# Nanobody substitutions against a Clostridioides DUF4116 protein

The target is a DUF4116 domain-containing protein from Clostridioides, and the sequence used may represent just one domain.

Target sequence: MAVMRDGVALKHVKEQTSRICIEAVRQTGSALRYVKNQTKEICLIAVKENPYSIVYMKNQTPELCLIAVKQNGLALKFIIEQTDEICREALKQNKYAIRYVKDKDKYEKIFDIRYLKKQKDVNEVIAIKENGKWLFTIGCQRNITKDEFIRRIYNKGGGFDLKKGINVHRKIYLDFLNRFN

Starting nanobody (VHH): QVQLQESGGGLVQAGGSLRLSCAASGSTDDAVLYGWYRQAPGKEREFVAGINVAGLTSYADSVKGRFTISRDNAKNTVYLQMNSLKPEDTAVYYCAVFILDPSGRGLSGFALKEYWGQGTQVTVSS

Predicted complex (target, then binder):
């Protein structure tokens, strides 16, 4: 069987015909990792079946990258060379792709996104403006309001510095939040 | 589970060279991306170089032509060759590997696990 769940059987096929590779990639995009000759046709089929299969490609042409991010902007995380067009299309599809943009500052104002990077004991925060209102995503909390975020910053048990009466990690979050109305 | 062991940092004169190594313990069969990042004092951590599982590379503009990322599958090691070093290359350099979470379902259902090294100091004196 040339087509297994993760395509491992493809490793052991003596002659990888186009038909065998296409069948494997249609069943699971990860089979692309075992395809010896990644033709344009096989790559197109893989990326249309699963945009994340871009990660296994030996050549991430602009055409393949654009097909990937137009289907799922989060595929940007697997694209090695991020052109302006690829980043813009990823962010049009999904603003949370900002997490994976190498040059975030360029796109934050354009797409009404603000990003706080992950630091020691500080979670990343993604702020997105929806219907005129800023919503925040942090850890497992998605699309919470500024007021709700502030309430959670002051909850007991997180990195509290008793000498200052506020958590030093809370200061980083509060400084970030001061940028919003 | 993967652990990363960095080596090769140190003090070097401007114009000199260093080779950083990042040895991964455990299997990297599910690794999809490897990267080098750096953080200078008072600055944010920034991308330096990346290599995907298929060998495709990318570099920050500031290091193109001077730095080369490579992988040795037999040693399970990722390298960063740094040539023509400048004082502005002074930073703590971090290795990262990005691995598919085995609890996911193929590519479309997975989460990425990030593994980071402890960092190695590179200091370039003028």
């Amino acid at each position: 069987m040339a087509v297994m769940r993760d395509g491992v059987a493809l490793k052991h096929v003596k002659e990888q015909t186009s038909r065998i590779c296409i069948e494997a990639v249609r069943q699971t995009g990860s089979a692309l990792r075992y395809v010896k000759n990644q033709t344009k046709e096989i790559c197109l089929i893989a990326v249309k079946e699963n945009p994340y299969s871009i990660v296994y490609m030996k050549n991430q042409t602009p055409e393949l990258c654009l097909i990937a991010v137009k289907q799922n902007g989060l595929a940007l995380k697997f694209i090695i060379e991020q052109t302006d067009e690829i980043c813009r299309e990823a962010l049009k599809q999904n603003k949370y792709a900002i997490r994976y943009v190498k040059d975030k500052d360029k796109y934050e104002k354009i797409f009404d996104i603000r990003y706080l990077k992950k630091q020691k004991d500080v979670n990343e925060v993604i702020a997105i403006k929806e219907n005129g209102k800023w919503l925040f995503t942090i850890g497992c909390q998605r699309n919470i309001t500024k007021d709700e975020f502030i309430r959670r910053i002051y909850n007991k048990g997180g990195g509290f510095d008793l000498k200052k009466g506020i958590n030093v990690h809370r200061k980083i979050y509060l400084d970030f939040l001061n940028r919003f109305n | 589970q993967v652990q990363l062991q960095e080596s090769g940092g140190g003090l070097v004169q401007a114009g000199g060279s260093l080779r950083l190594s990042c040895a991964a313990s455990g299997s990297t069969d599910d690794a999809v991306l490897y990267g080098w990042y750096r953080q200078a004092p008072g600055k944010e951590r920034e991308f330096v170089a990346g290599i995907n599982v298929a060998g495709l590379t990318s570099y920050a503009d500031s290091v193109k032509g001077r730095f080369t990322i490579s992988r040795d599958n037999a040693k399970n090691t990722v390298y960063l060759q740094m040539n023509s070093l400048k004082p502005e290359d002074t930073a703590v350099y971090y290795c990262a590997v990005f691995i598919l979470d085995p609890s996911g379902r193929g590519l479309s259902g997975f989460a990425l696990k990030e593994y980071w090294g402890q960092g190695t100091q590179v200091t370039v004196s003028s």

The site centered on the target's helical residues Tyr52, Val55, Tyr56, Lys77 and Phe78, flanked by Arg33 and by loops carrying Lys58, Gln60 and Ile80. Residues are numbered sequentially along each chain, without an antibody scheme.

All structures and binding outcomes here came from computation, and none was measured. A script chose the substitutions, and each mutant was compared with the best design so far, the working design.

## 1. Asp29→Glu

Asp29→Glu, in CDR1, ranked about level with the starting design. Aspartate had made a backbone hydrogen bond to the target's Arg33, whereas glutamate found no lasting partner. Elsewhere, binder Glu114 gained a salt bridge to target Lys77, but the changes brought no net advantage and Asp29 stayed.

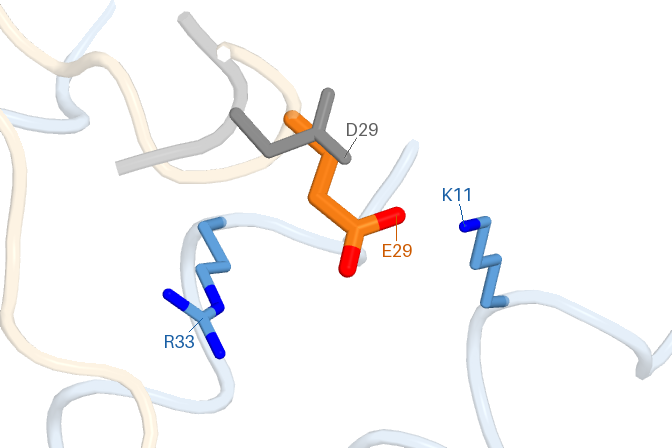
Asp29→Glu with target Lys11 and Arg33, showing the old side chain in gray, the new one in orange and target residues in blue. Each close-up shows one of several predicted models, with close polar atoms joined by dashes; the text follows the consensus of the predictions, so the two can differ.

## 2. Leu56→Ile

Leu56→Ile, in CDR2, was predicted to destabilize the complex severely. Leucine had rested against the target's Gln60 and Ile80, and with isoleucine the nanobody could not be placed reliably. Since the two are similarly hydrophobic isomers, branching next to the backbone may have been the problem. Leucine was retained.

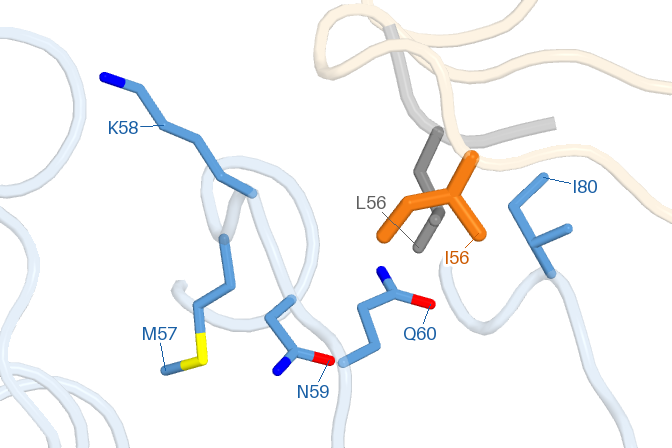
Leu56→Ile with target Met57, Lys58, Asn59, Gln60 and Ile80.

## 3. Leu112→Phe

Leu112→Phe, in CDR3, made little difference to the calculation and was not kept. The ring lay against target Lys77 and Phe78, as leucine had, suggesting room for either hydrophobe. The binder's Glu114 again paired with Lys77, while its Asn52 lost touch with Ile80 and its Lys64 lost a salt bridge to Glu81.

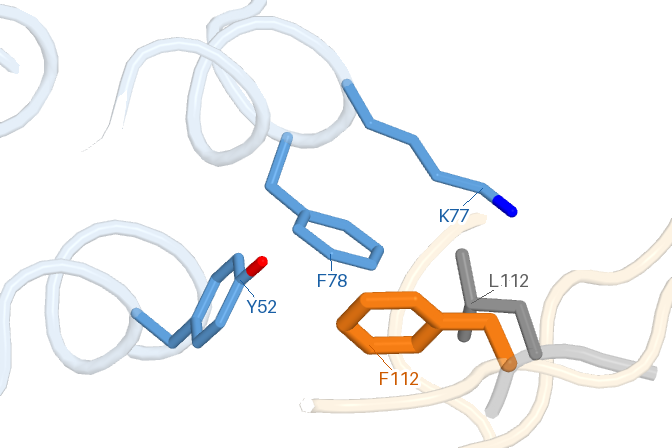
Leu112→Phe with target Tyr52, Lys77 and Phe78.

## 4. Ser58→Glu

Ser58→Glu, in CDR2, ranked far worse and was dropped. Serine had nestled against target Ile80, hydrogen-bonding to its backbone and to Glu81. The mutant gave no trustworthy binding geometry, so any explanation is inference, but a longer, negative side chain could crowd this spot and repel Glu81.

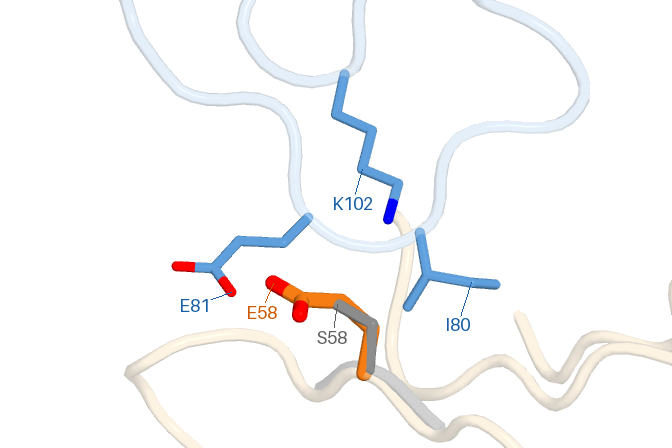
Ser58→Glu with target Ile80, Glu81 and Lys102.

## 5. Phe98→Asp

Phe98→Asp, in CDR3, was predicted to stabilize the complex greatly. Phenylalanine had made no consistent contact, whereas aspartate touched target Lys77 and Phe78 and formed a salt bridge with the lysine. A small polar group probably suited this spot better than a bulky ring.

Binder Glu114 also paired with Lys77, and Phe110 reached target Asn50, while the Asn52 contact with target Ile80 and the Lys64 bridge to target Glu81 lapsed. This mutant became the working design.

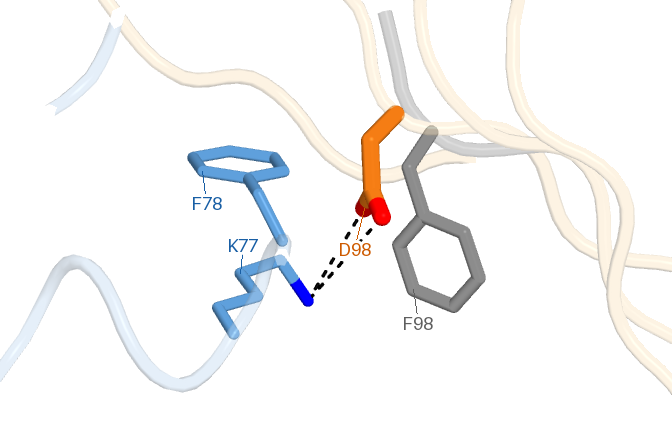
Phe98→Asp with target Lys77 and Phe78.

## 6. Leu56→Glu

Leu56→Glu was strongly disfavored by the calculation and was discarded. In the working design, this CDR2 leucine lay against target Lys58, Gln60 and Ile80. Despite the nearby lysine, glutamate left the nanobody without a reliable placement. Together with the isoleucine result, this suggested that both leucine's shape and its nonpolar surface mattered.

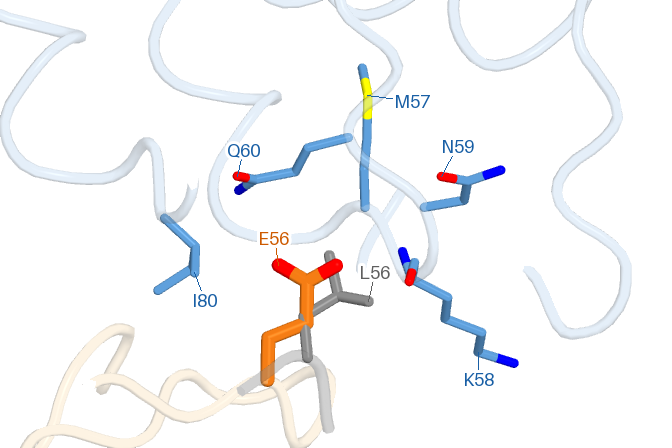
Leu56→Glu with target Met57, Lys58, Asn59, Gln60 and Ile80.

## 7. Val32→Ile/Leu107→His

The double substitution Val32→Ile/Leu107→His ranked worse and was not adopted. In CDR1, valine had touched target Val55, Tyr56 and Phe78, and the larger isoleucine lost Tyr56. In CDR3, Leu107 had no regular partner by this stage, and histidine only grazed target Asn50.

Framework Glu44 also traded its contact with target Lys117 for a salt bridge to Arg179. A poorer fit at position 32 was plausible, but neither substitution was tested alone.

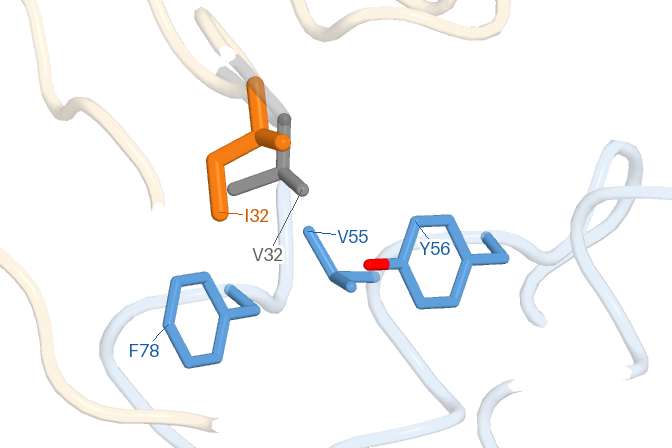
Val32→Ile with target Val55, Tyr56 and Phe78.

## 8. Ala54→Arg

Ala54→Arg, in CDR2, was expected to hurt binding. Alanine had touched target Lys58. Arginine spread across Tyr56, Met57 and Lys58 and hydrogen-bonded to the Tyr56 backbone, but it brought its positive charge close to the lysine's, and that repulsion may have outweighed the added contact.

Binder Asn52 regained Ile80 but lost its hydrogen bond to the target's Val55 backbone, and Glu44 again shifted from Lys117 to Arg179. Alanine stayed.

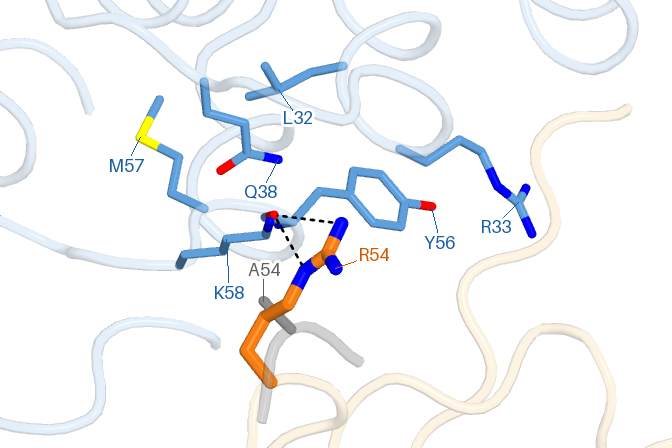
Ala54→Arg with nearby target residues, including Tyr56, Met57 and Lys58.

## 9. Asp29→Glu

Asp29→Glu, now on the Asp98 background, left the ranking essentially unchanged. Glutamate preserved the backbone hydrogen bond to target Arg33 and added a salt bridge to Lys11. Ion pairs exposed to water often contribute little, which may apply here. The substitution was not kept.

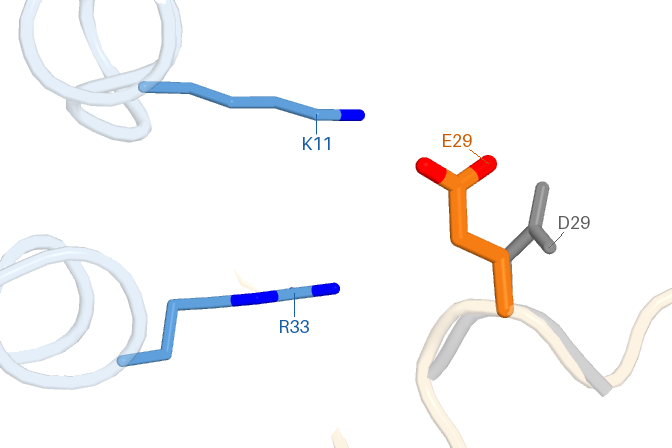
Asp29→Glu with target Lys11 and Arg33.

## 10. Asp101→Ser/Leu107→Gly

The calculation favored Asp101→Ser/Leu107→Gly, and both CDR3 substitutions entered the working design. Neither position engaged the target consistently before or after, and binder Asn52 lost its hydrogen bond to the target's Val55 backbone, so the contacts did not explain the gain. Removing a charge and a hydrophobic side chain may have let the loop settle differently, but their contributions could not be separated.

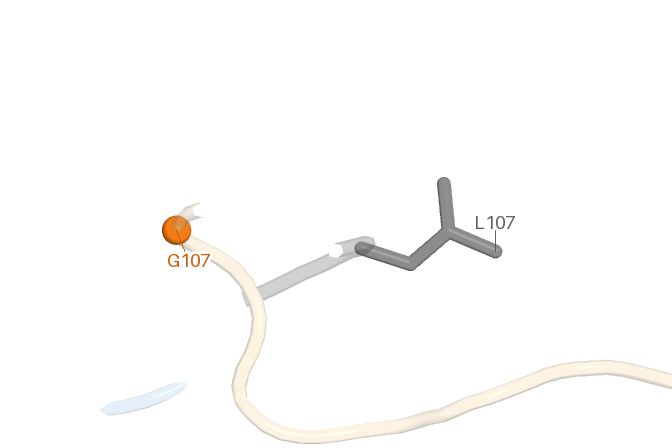
Leu107→Gly, with the old binder laid onto the new pose and no target residue close enough to draw.

## 11. Asn52→Leu

Asn52→Leu, in CDR2, ranked better and was carried forward. In the current working design, asparagine touched only target Ile80, whereas leucine reached Val55, Phe78 and Ile80. A nonpolar side chain probably suited this hydrophobic cluster better than an amide with no hydrogen bond to the target.

Around it, binder Ala54 moved from Lys58 to Tyr56 and Glu44 gained Gln119, while Phe47 and Phe110 lost contact with target Lys102 and Ser30, respectively.

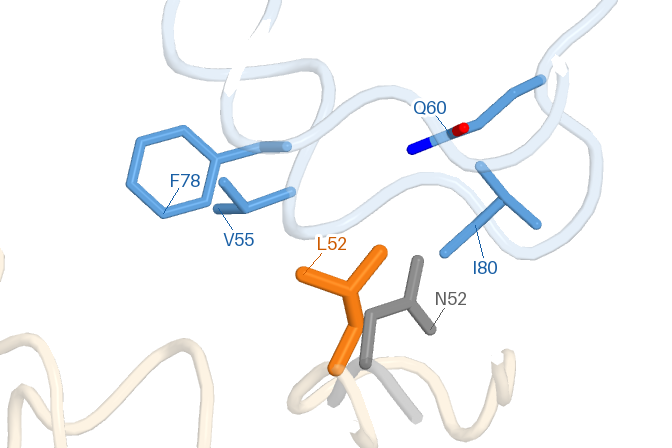
Asn52→Leu with target Val55, Gln60, Phe78 and Ile80.

## 12. Asp29→Glu

On the Leu52 background, Asp29→Glu was predicted neither to help nor to hurt. Both residues made the backbone hydrogen bond to target Arg33, an interaction that need not depend on side-chain length. Aspartate remained.

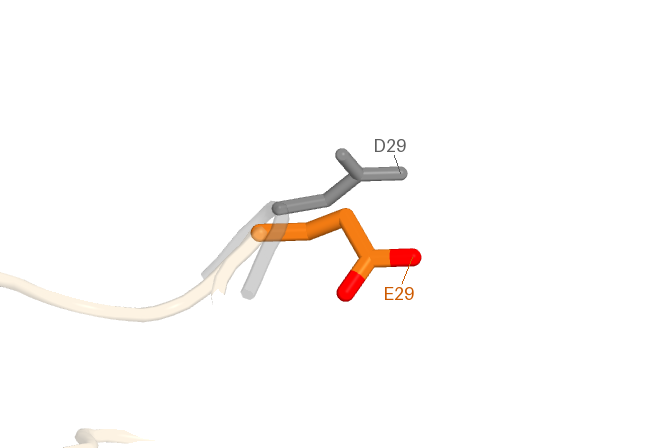
Asp29→Glu, with no target residue close enough to draw.

## 13. Asp98→Thr

Asp98→Thr ranked about the same as the working design, which kept aspartate. Threonine gave up the salt bridge to target Lys77 but lay against both that lysine and Phe78. The charge was therefore dispensable in this background, and the earlier gain may have owed more to replacing phenylalanine with a compact polar residue.

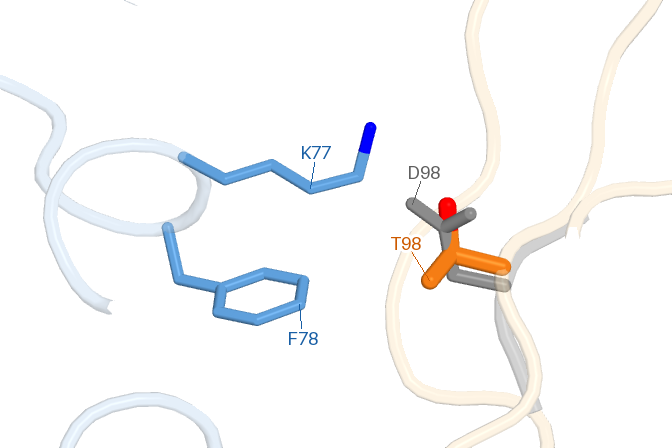
Asp98→Thr with target Lys77 and Phe78.

## 14. Leu112→Ile

For Leu112→Ile, the calculation showed no real preference. Leucine by now touched only target Phe78, and isoleucine added Tyr52. As with phenylalanine, this CDR3 position seemed to accept hydrophobes of different shapes, in contrast to binder position 56. Leucine was left in place.

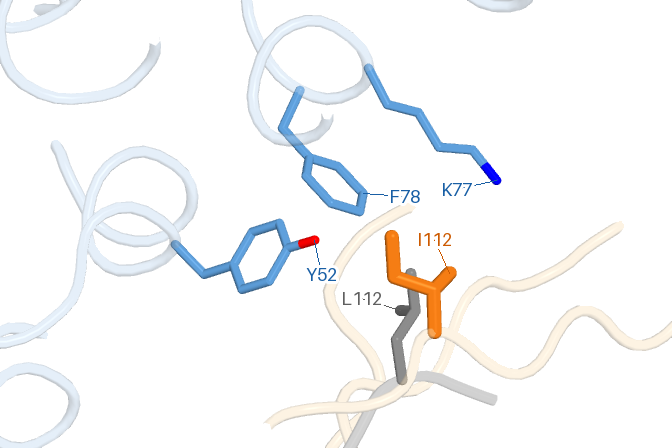
Leu112→Ile with target Tyr52, Lys77 and Phe78.

## 15. Gly109→Arg/Leu112→Ile

Gly109→Arg/Leu112→Ile ranked level with the working design and was set aside. Isoleucine again touched target Tyr52 and Phe78, while CDR3 position 109 stayed unengaged as either glycine or arginine. Binder Glu44 lost its close contact with target Lys117. Since isoleucine alone had been neutral, arginine apparently added little.

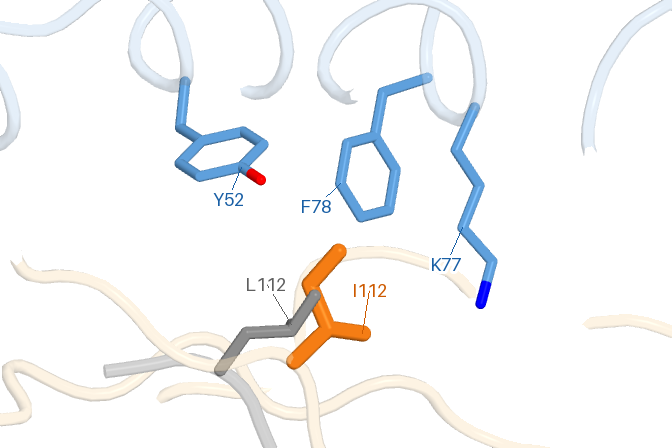
Leu112→Ile with target Tyr52, Lys77 and Phe78.

## 16. Phe110→Glu

Phe110→Glu, in CDR3, was expected to leave binding much as it was. Glutamate took over the ring's contacts with target Asn50 and Tyr52 and added a hydrogen bond to Asn50. That bond may have compensated for the lost aromatic surface, but it brought no advantage, and phenylalanine stayed.

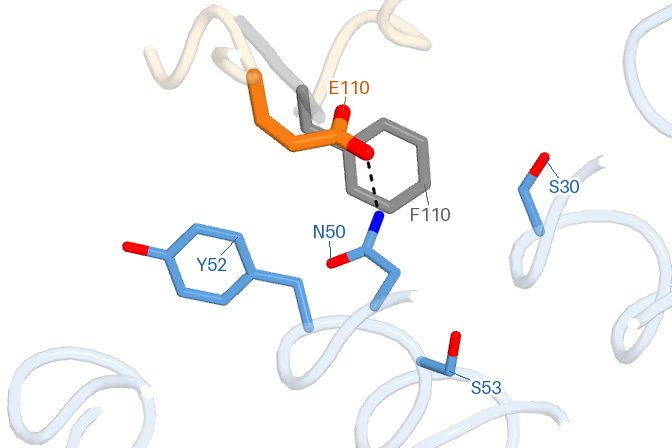
Phe110→Glu with target Ser30, Asn50, Tyr52 and Ser53.

## 17. Ala111→Glu

Ala111→Glu had no appreciable effect on the ranking and was not retained. Neither side chain made sustained contact with the target, so this CDR3 position probably left the new charge in solvent. Binder Glu44 again slipped away from target Lys117 without an evident penalty.

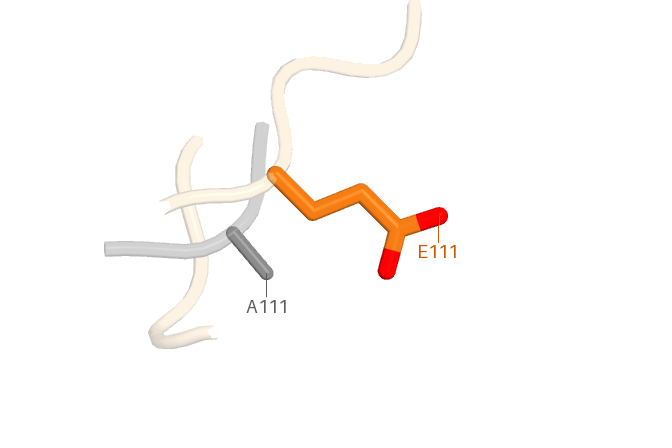
Ala111→Glu, with no target residue close enough to draw.

## The final design and what the target favors

The best design was mutant 11, carrying Asn52→Leu/Phe98→Asp/Asp101→Ser/Leu107→Gly. It ranked far better than the start, and its interface was predicted with confidence.

Final sequence: QVQLQESGGGLVQAGGSLRLSCAASGSTDDAVLYGWYRQAPGKEREFVAGILVAGLTSYADSVKGRFTISRDNAKNTVYLQMNSLKPEDTAVYYCAVDILSPSGRGGSGFALKEYWGQGTQVTVSS

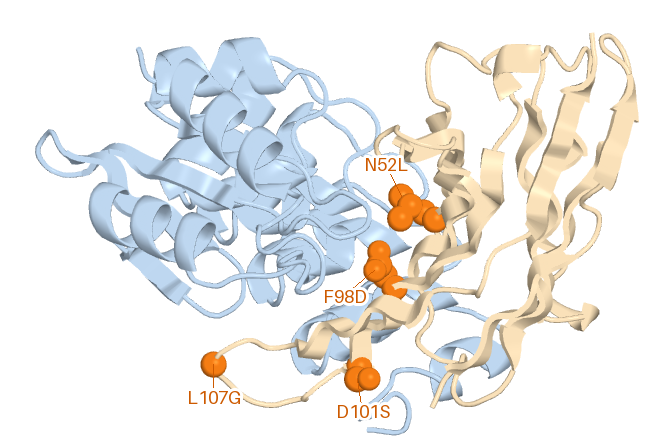
The final complex, with the target in pale blue, the binder in pale orange and side chains that differ from the start as orange spheres.

The predictions favored nonpolar coverage of the target's Val55, Tyr56, Phe78 and Ile80, supplied by binder Val32, Leu33, Leu52, Val53, Ala54 and Leu56. Leucine was preferred to asparagine at 52, and to both isoleucine and glutamate at 56. Beside target Lys77, binder position 98 did well with a compact polar residue, either aspartate or threonine.

The remaining CDR3 positions tested looked more forgiving. Leucine, isoleucine or phenylalanine served at 112, and phenylalanine or glutamate at 110. Ser101 and Gly107 were favored as a pair, for reasons the contacts did not reveal. In CDR1, either acidic residue sufficed at 29.

The calculations argued against a bulky ring at binder position 98, the Ile32/His107 combination, arginine at 54 beside target Lys58, and glutamate in place of the small Ser58 near target Glu81. Extra salt bridges alone did not ensure a predicted gain, and the side chains favored at the center of the site were those that appeared to match its shape and polarity.